Varying a minibinder against a Sel1 repeat protein

A tryptophan, set on a helix among leucines and charged side chains, marks the site considered here on a Sel1 repeat-containing protein from Xanthomonadales. Facing it is a helical minibinder of 73 residues. All structures and binding effects below are computed, and none has been measured.

Target sequence: MRIFAIVWGCALAVAARAAEPPVAAQAVVADTDRMHARDYDRRTRLARTHPNELWRLYGGDAAAKGQWRDALRHFRRAARHADKYSQHRISLMYWHGVGVGRDRALAYAWADLAAERLYPGFVVLREKMWLELGRDERERALREGGALYAEFGDAAAKPRLQRAILKARSRTTGSRTGYTDGRLQVSGPTGAAPGGPGDFDLSAIYADWRLDARAYWAVEDAIWKHGNVEVGPATAVDDPAD

Starting binder: SKGRKNAEEILEFLKKLRKFRQKDPDEADKISRIMKDKGVLKDSGLNPLEQLENFDFTPEQRKEFERLKKKLD

The two are predicted to dock like this:
């Protein structure tokens, strides 16, 4: 039965190649990181005027490829443009030591920043982190928070985004032949940006609400205040029972 | 509804909690322990907003929460 022994050996080798990623990386991988290439291309085109959305997409794509240093760089760029989901992703990378050295005090400081708008999932996660911190970590976390708020808080980051949107729009003045029906596209709470899965519509790029700061932030609040924040197979981070 | 009003009250208090932790970290931790004891910080199959809506203070916890809110003001 020499043939059967050879076949079994090959099957075992194939099974070993399908091993899951390390446990730490599983904690920070999100399902939305692994979107279909066509959907990714559509969303990045929609996000060309909105660096918060664009850099978040680039961060998720890098994370899906295991390029965690690049993912951190992209999430930080999105975070500078008021993206709370990217600030949340940064917090988990520090909490678990993925792409950076593990640093629970800095992770808390980023989680506190991400909770600035009182999105319930981010607030709950911040409180879970606080309960796990030791005394020295808590003291350092509170010291680190001021600088993060100065650079990435809404007071600094929202005006920065508004200027970037206006600049990006002015560069597209020569191509204004699109349809402007203005139908709102809102992705569910799985962390997907506006312009979600399904058919891409050029009218979404020119929708008036995306250029109006009050309307834009109202839609962001609607997306995030009632949804679960997804973190990898988010149920794996929810193994801490999120 | 009372549940939604309760969740909003807790979230508004937690908005100010960062500064309160800097002033009096031991007092700030009392609200975190109340939330932990009531299971808000556990996976219950409910999303976080629903967990806060279903949160029900004991009379002792309500008294403590109101005392802590006053210290923020």

Each variant is compared with the parent sequence, the best design so far, and its mutations are carried forward only if it improves on that parent. Mutations are always in the binder, and the residues they contact belong to the target.

Q22W+L49Y changes a helix 1 glutamine that rests on target L142 and a helix 3 leucine that lies against P120 and H226. With both applied, predicted binding is greatly reduced. W22 still meets L142, while Y49 keeps P120 but loses H226. Either large ring could be a poor fit.

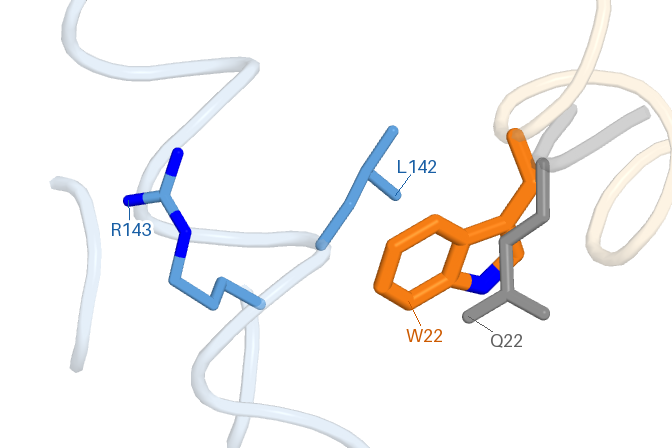
Q22W near target L142 and R143, with the old side chain gray, the new one orange and target residues blue. Only one of the repeated predictions is pictured each time, with dashes for its possible hydrogen bonds; the discussion ignores those that don't recur across predictions.

L11G removes a helix 1 side chain that sits against target V123. The computed verdict is reduced binding. G11 only grazes L118, the pose shifts, and binder M35 reaches E127. Glycine probably costs both hydrophobic contact and helix stability.

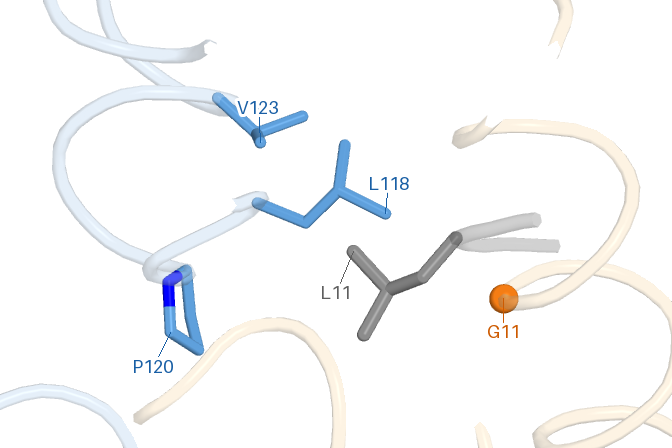
L11G beside target L118, P120 and V123.

R18M+K42V replaces a helix 1 arginine, which forms a salt bridge with target D112 and leans on Y149, and a loop lysine that skims K128. The binder bearing them is predicted to engage the target far less tightly than the parent does. No reliable pose emerges. Losing the salt bridge is a plausible cause, though K42V may contribute.

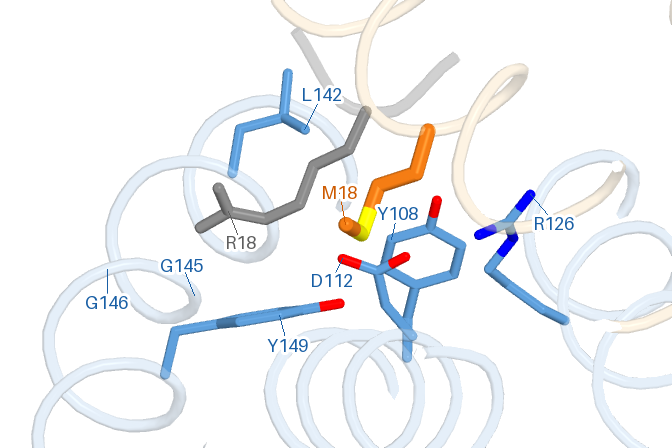
R18M, laid onto the earlier pose, with target residues including D112, R126 and Y149.

K36E+V40R alters a helix 2 lysine touching target L131 and a loop valine at the edge of V124. Should the pair be adopted, the target is expected to be held about equally tightly. E36 keeps L131, R40 finds no lasting partner, and binder L41 loses E127. The L131 contact seems indifferent to charge.

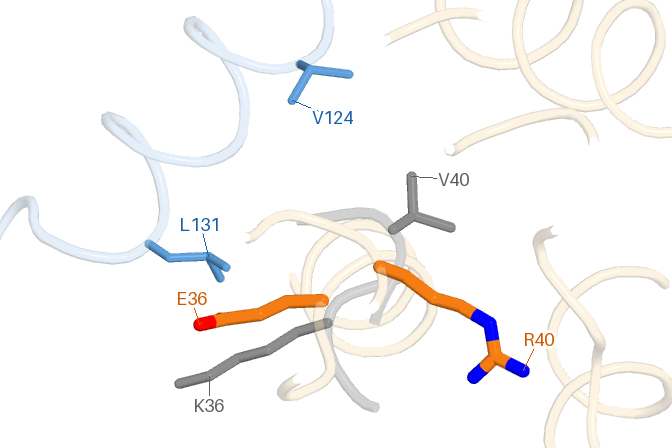
K36E+V40R near target V124 and L131.

G45D adds an acid at a loop position with no stable target contact. If it is made, the binder is predicted to bind about equally well. D45 also stays clear of the target, which probably explains the tolerance.

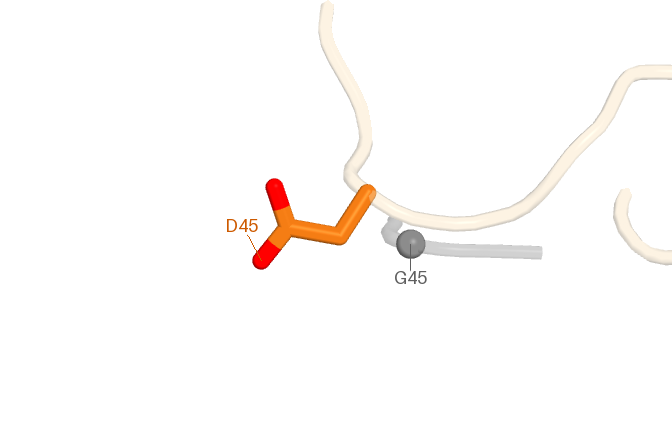
G45D, with no target residue close enough to draw.

K69L replaces a helix 4 lysine that lies off the interface. In this mutant, predicted binding is enhanced, and it becomes the parent sequence. L69 has no steady partner either, but the pose shifts and binder L52 meets target V124. The effect is presumably indirect, perhaps through the packing of the binder's own helices.

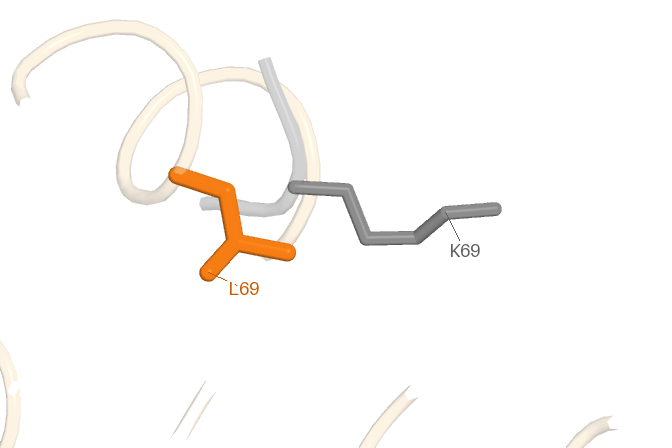
K69L, with the old binder laid onto the new pose and no target residue nearby.

K15I+L49H changes a helix 1 lysine lying on target L118 and the leucine that now touches P120, H226 and G227. With these applied, modelled binding is reduced. I15 retains L118, but H49 merely brushes W224. The pose shifts, binder R18 loses its packing against D112 and Y149, and binder P25 leaves L142, so the cost may be spread across the interface.

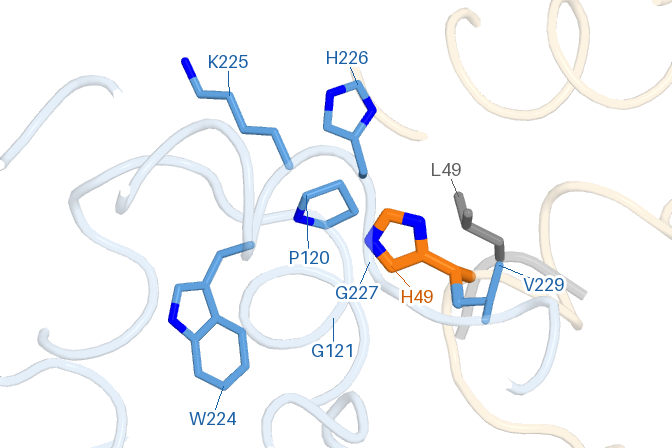
L49H near target P120, W224 and H226, with the old binder laid onto the new pose.

L41D puts an acid in place of a loop leucine resting on target E127 and K128. The computed verdict is essentially unchanged binding. D41 touches L131 instead, suggesting that this parent does not depend on the leucine.

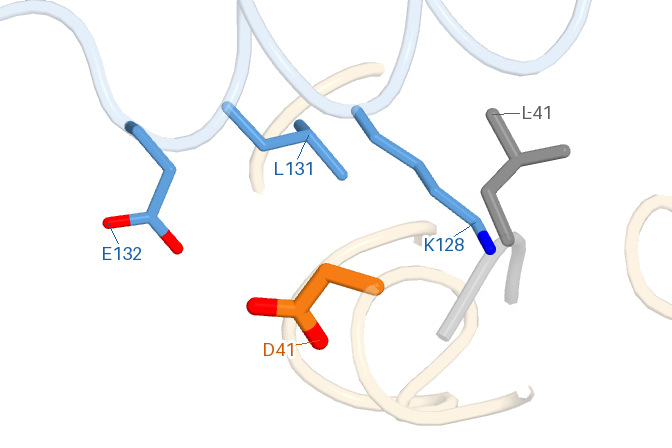
L41D near target K128, L131 and E132, with the old binder laid onto the new pose.

S32V+L41W enlarges that same leucine and a helix 2 serine that scarcely reaches target W130 and L131. This binder is predicted to engage the target about as tightly as the parent does. V32 meets W130, and W41 spreads over V124, E127, K128 and L131. The broader contact brings no evident gain.

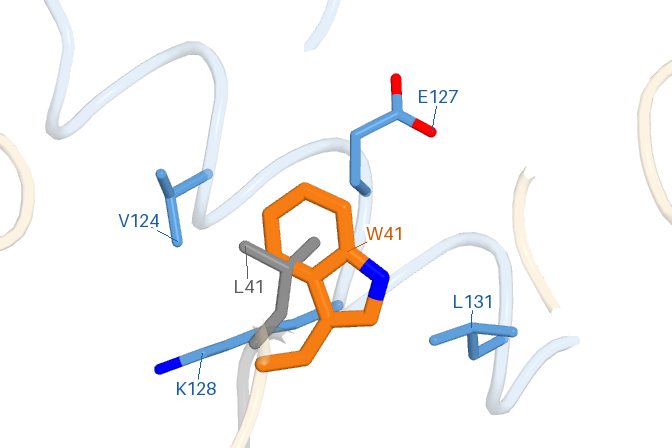
L41W against target V124, E127, K128 and L131.

L14F+S32W changes the serine again, along with a helix 1 leucine that touches target V123 and E127 and makes a backbone hydrogen bond to R126. Should both be adopted, the target is expected to be held more tightly, so this becomes the parent. F14 keeps V123 and E127, while W32 lies on E127 and L131 and hydrogen bonds to the E127 backbone. Binder L52 loses V124. Either ring may cover this target helix more fully.

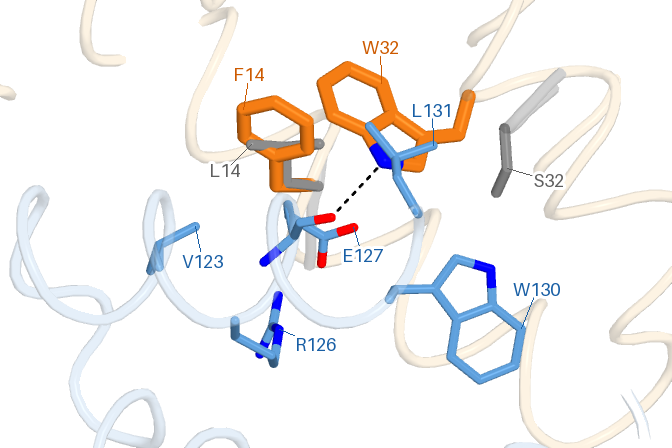
L14F+S32W along target V123, R126, E127, W130 and L131.

W32N+Q51E replaces that new tryptophan on target E127 and L131, plus a helix 3 glutamine barely reaching V124 and K128. If both are made, the binder is predicted to bind worse. N32 keeps L131 and hydrogen bonds to W130, E51 forms a salt bridge with K128, and binder L41 gains E127. The new polar pairs may not repay the cost of shedding water.

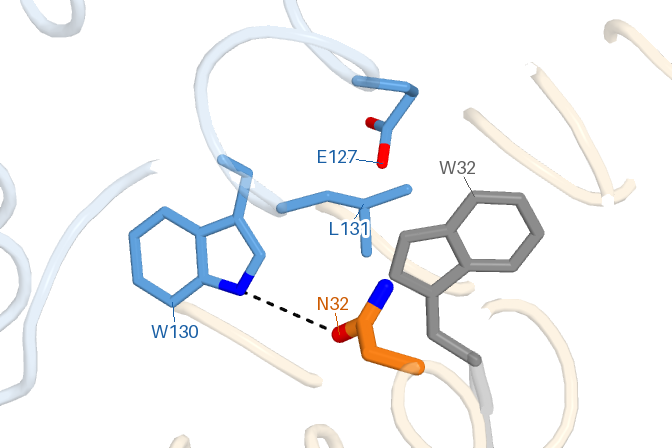
W32N beside target E127, W130 and L131.

L11E+R33I alters the leucine on target P120 and V123, and a helix 2 arginine that sits near R138, touches L131 and hydrogen bonds to its backbone. In this mutant, predicted binding is sharply diminished. E11 turns to L118 and forms a salt bridge with K225, while I33 has no lasting contact. As with L11G, leaving V123 probably hurts, but the lost arginine contacts could too.

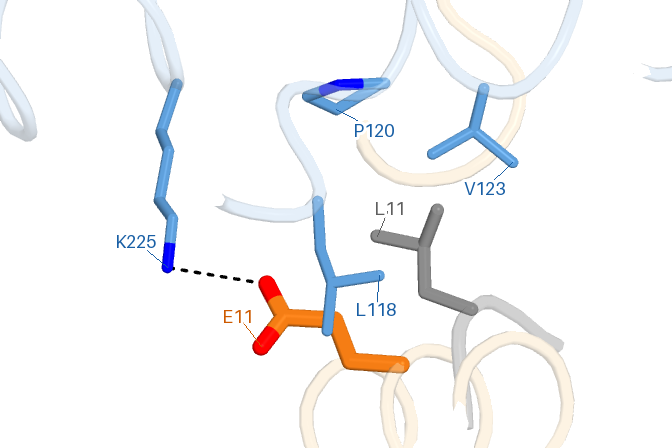
L11E among target L118, P120, V123 and K225.

D56K reverses a loop charge that has no steady target partner. With it applied, predicted binding is roughly maintained. K56 finds no partner either, so charge here appears to matter little.

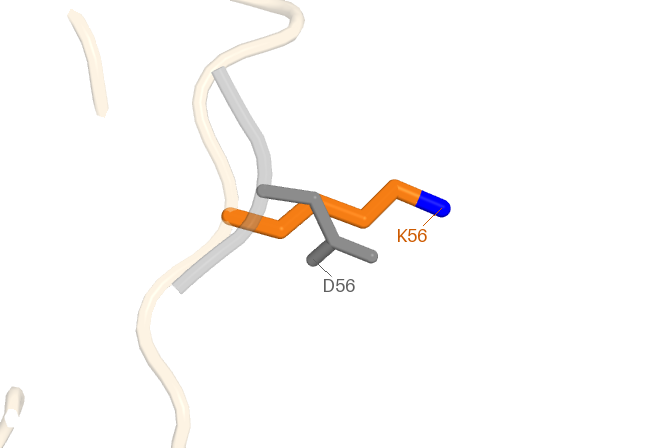
D56K, with no target residue within drawing range.

K15D+L49F changes the lysine on target L118 and the leucine on P120 and H226. The computed verdict is reduced binding. Both new residues keep those partners, so the contacts do not explain the loss.

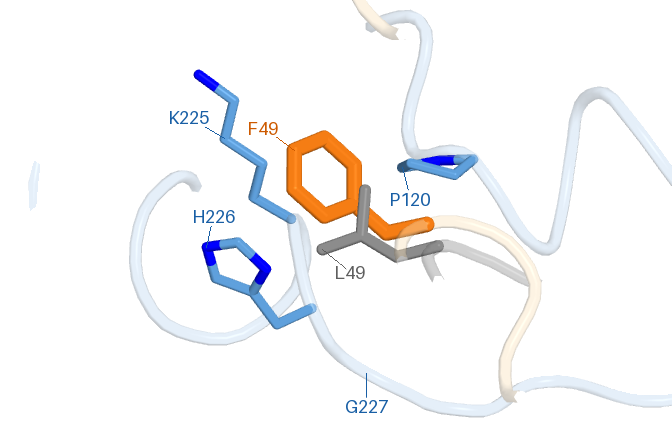
L49F near target P120, K225, H226 and G227.

R21F removes a helix 1 arginine that hydrogen bonds to target Y108, forms a salt bridge with E127 and lies against W130 and L142, close to the like charge of R126. The binder bearing it is predicted to engage the target far less tightly than the parent does. In a different pose, F21 touches W130 and R138. A ring can pack, but it cannot supply the polar bonds that probably orient the binder.

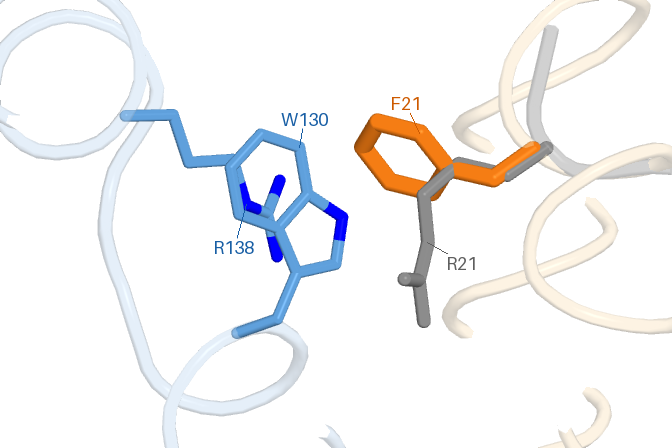
R21F near target W130 and R138, with the old binder laid onto the new pose.

W32S+L49M gives up the tryptophan on target E127 and L131 and changes the leucine on P120 and H226. Should both be adopted, the target is expected to be held more tightly, and they pass into the parent. S32 makes only glancing contact, and M49 keeps P120 alone. Binder Q22 takes over L142 from binder R21 and P25, and binder L41 gains E127. Flexible methionine may let the interface settle, though its effect cannot be separated from the serine's.

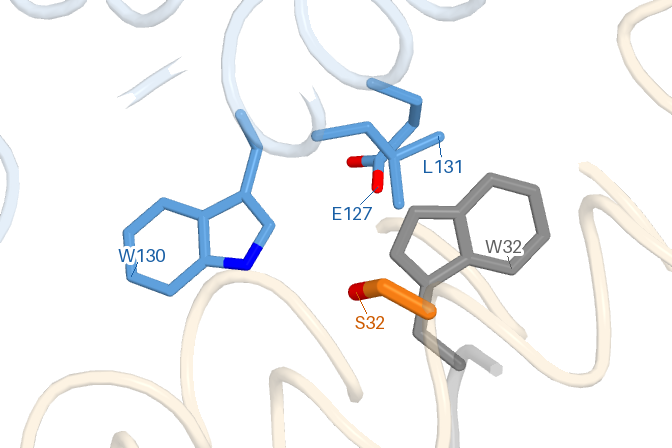
W32S beside target E127, W130 and L131.

L41F enlarges the loop leucine, which now covers target V124, E127 and K128 and makes a backbone hydrogen bond to K128. If it is made, the binder is predicted to bind far worse. F41 keeps the packing and adds target W8, but the hydrogen bond goes and the pose shifts. Binder Q22 yields L142 to binder P25, binder D29 loses packing against R138, and binder K36 bonds to the L131 backbone. Since an earlier parent tolerated aspartate and tryptophan here, this rearrangement is a likelier cause than size alone.

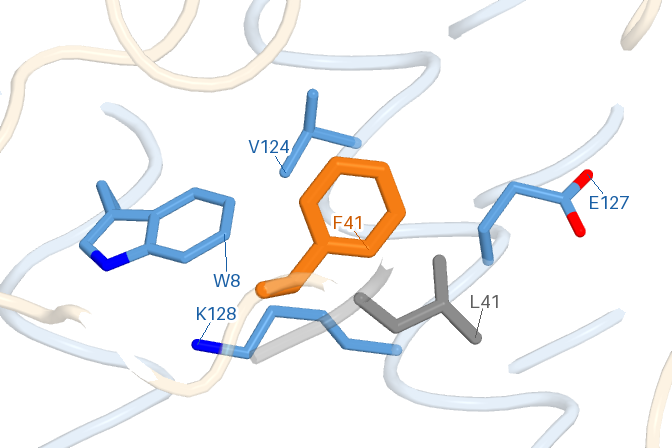
L41F near target W8, V124, E127 and K128, with the old binder laid onto the new pose.

R18L+P48F replaces the arginine paired with target D112 and lying against R126 and Y149, plus a helix 3 proline on P120 and G121. In this mutant, predicted binding is greatly diminished, and the binder cannot be placed with confidence. The resemblance to R18M+K42V points to the lost salt bridge, although neither variant isolates it.

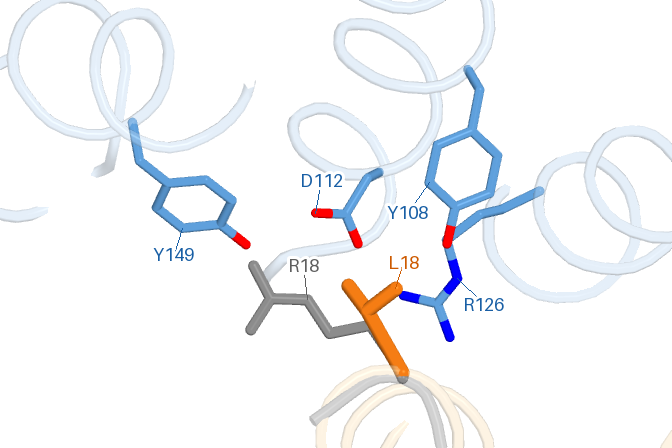
R18L, laid onto the earlier pose, near target Y108, D112, R126 and Y149.

The best design overall carries L14F+L49M+K69L, with position 32 back at serine. It is predicted to bind far better than the start, through a confidently modelled interface.

Final binder: SKGRKNAEEILEFFKKLRKFRQKDPDEADKISRIMKDKGVLKDSGLNPMEQLENFDFTPEQRKEFERLLKKLD

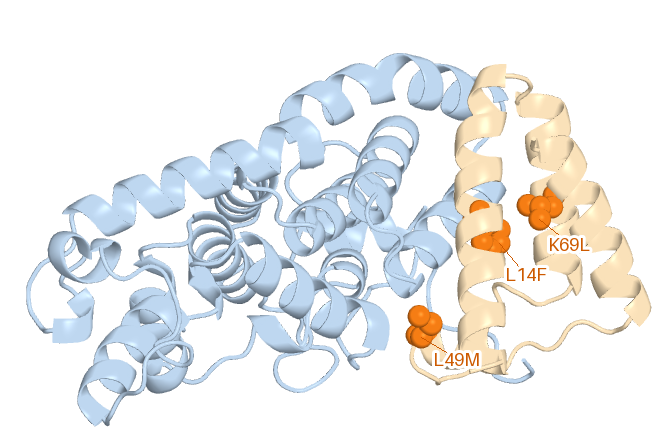
The final complex, with the target pale blue, the binder pale orange and side chains that differ from the start as orange spheres.

The predictions favor a binder anchored by helix 1, with R18 paired to target D112 and R21 bonded to Y108 and E127. Beside these arginines, they favor hydrophobic L11 and F14 over target V123. Binder D26 and D29 add salt bridges to R135 and R138, though neither was varied. Near target P120, the preferred binder residues are P48 and M49, while every variant with a ring at 49 fares worse, always alongside another mutation. Leucine is the safe choice at binder position 41 and helps at 69, away from the target, and serine suffices at 32. The changes to avoid are hydrophobic replacements for the two arginines, glycine or probably an acid at 11, and phenylalanine at 41.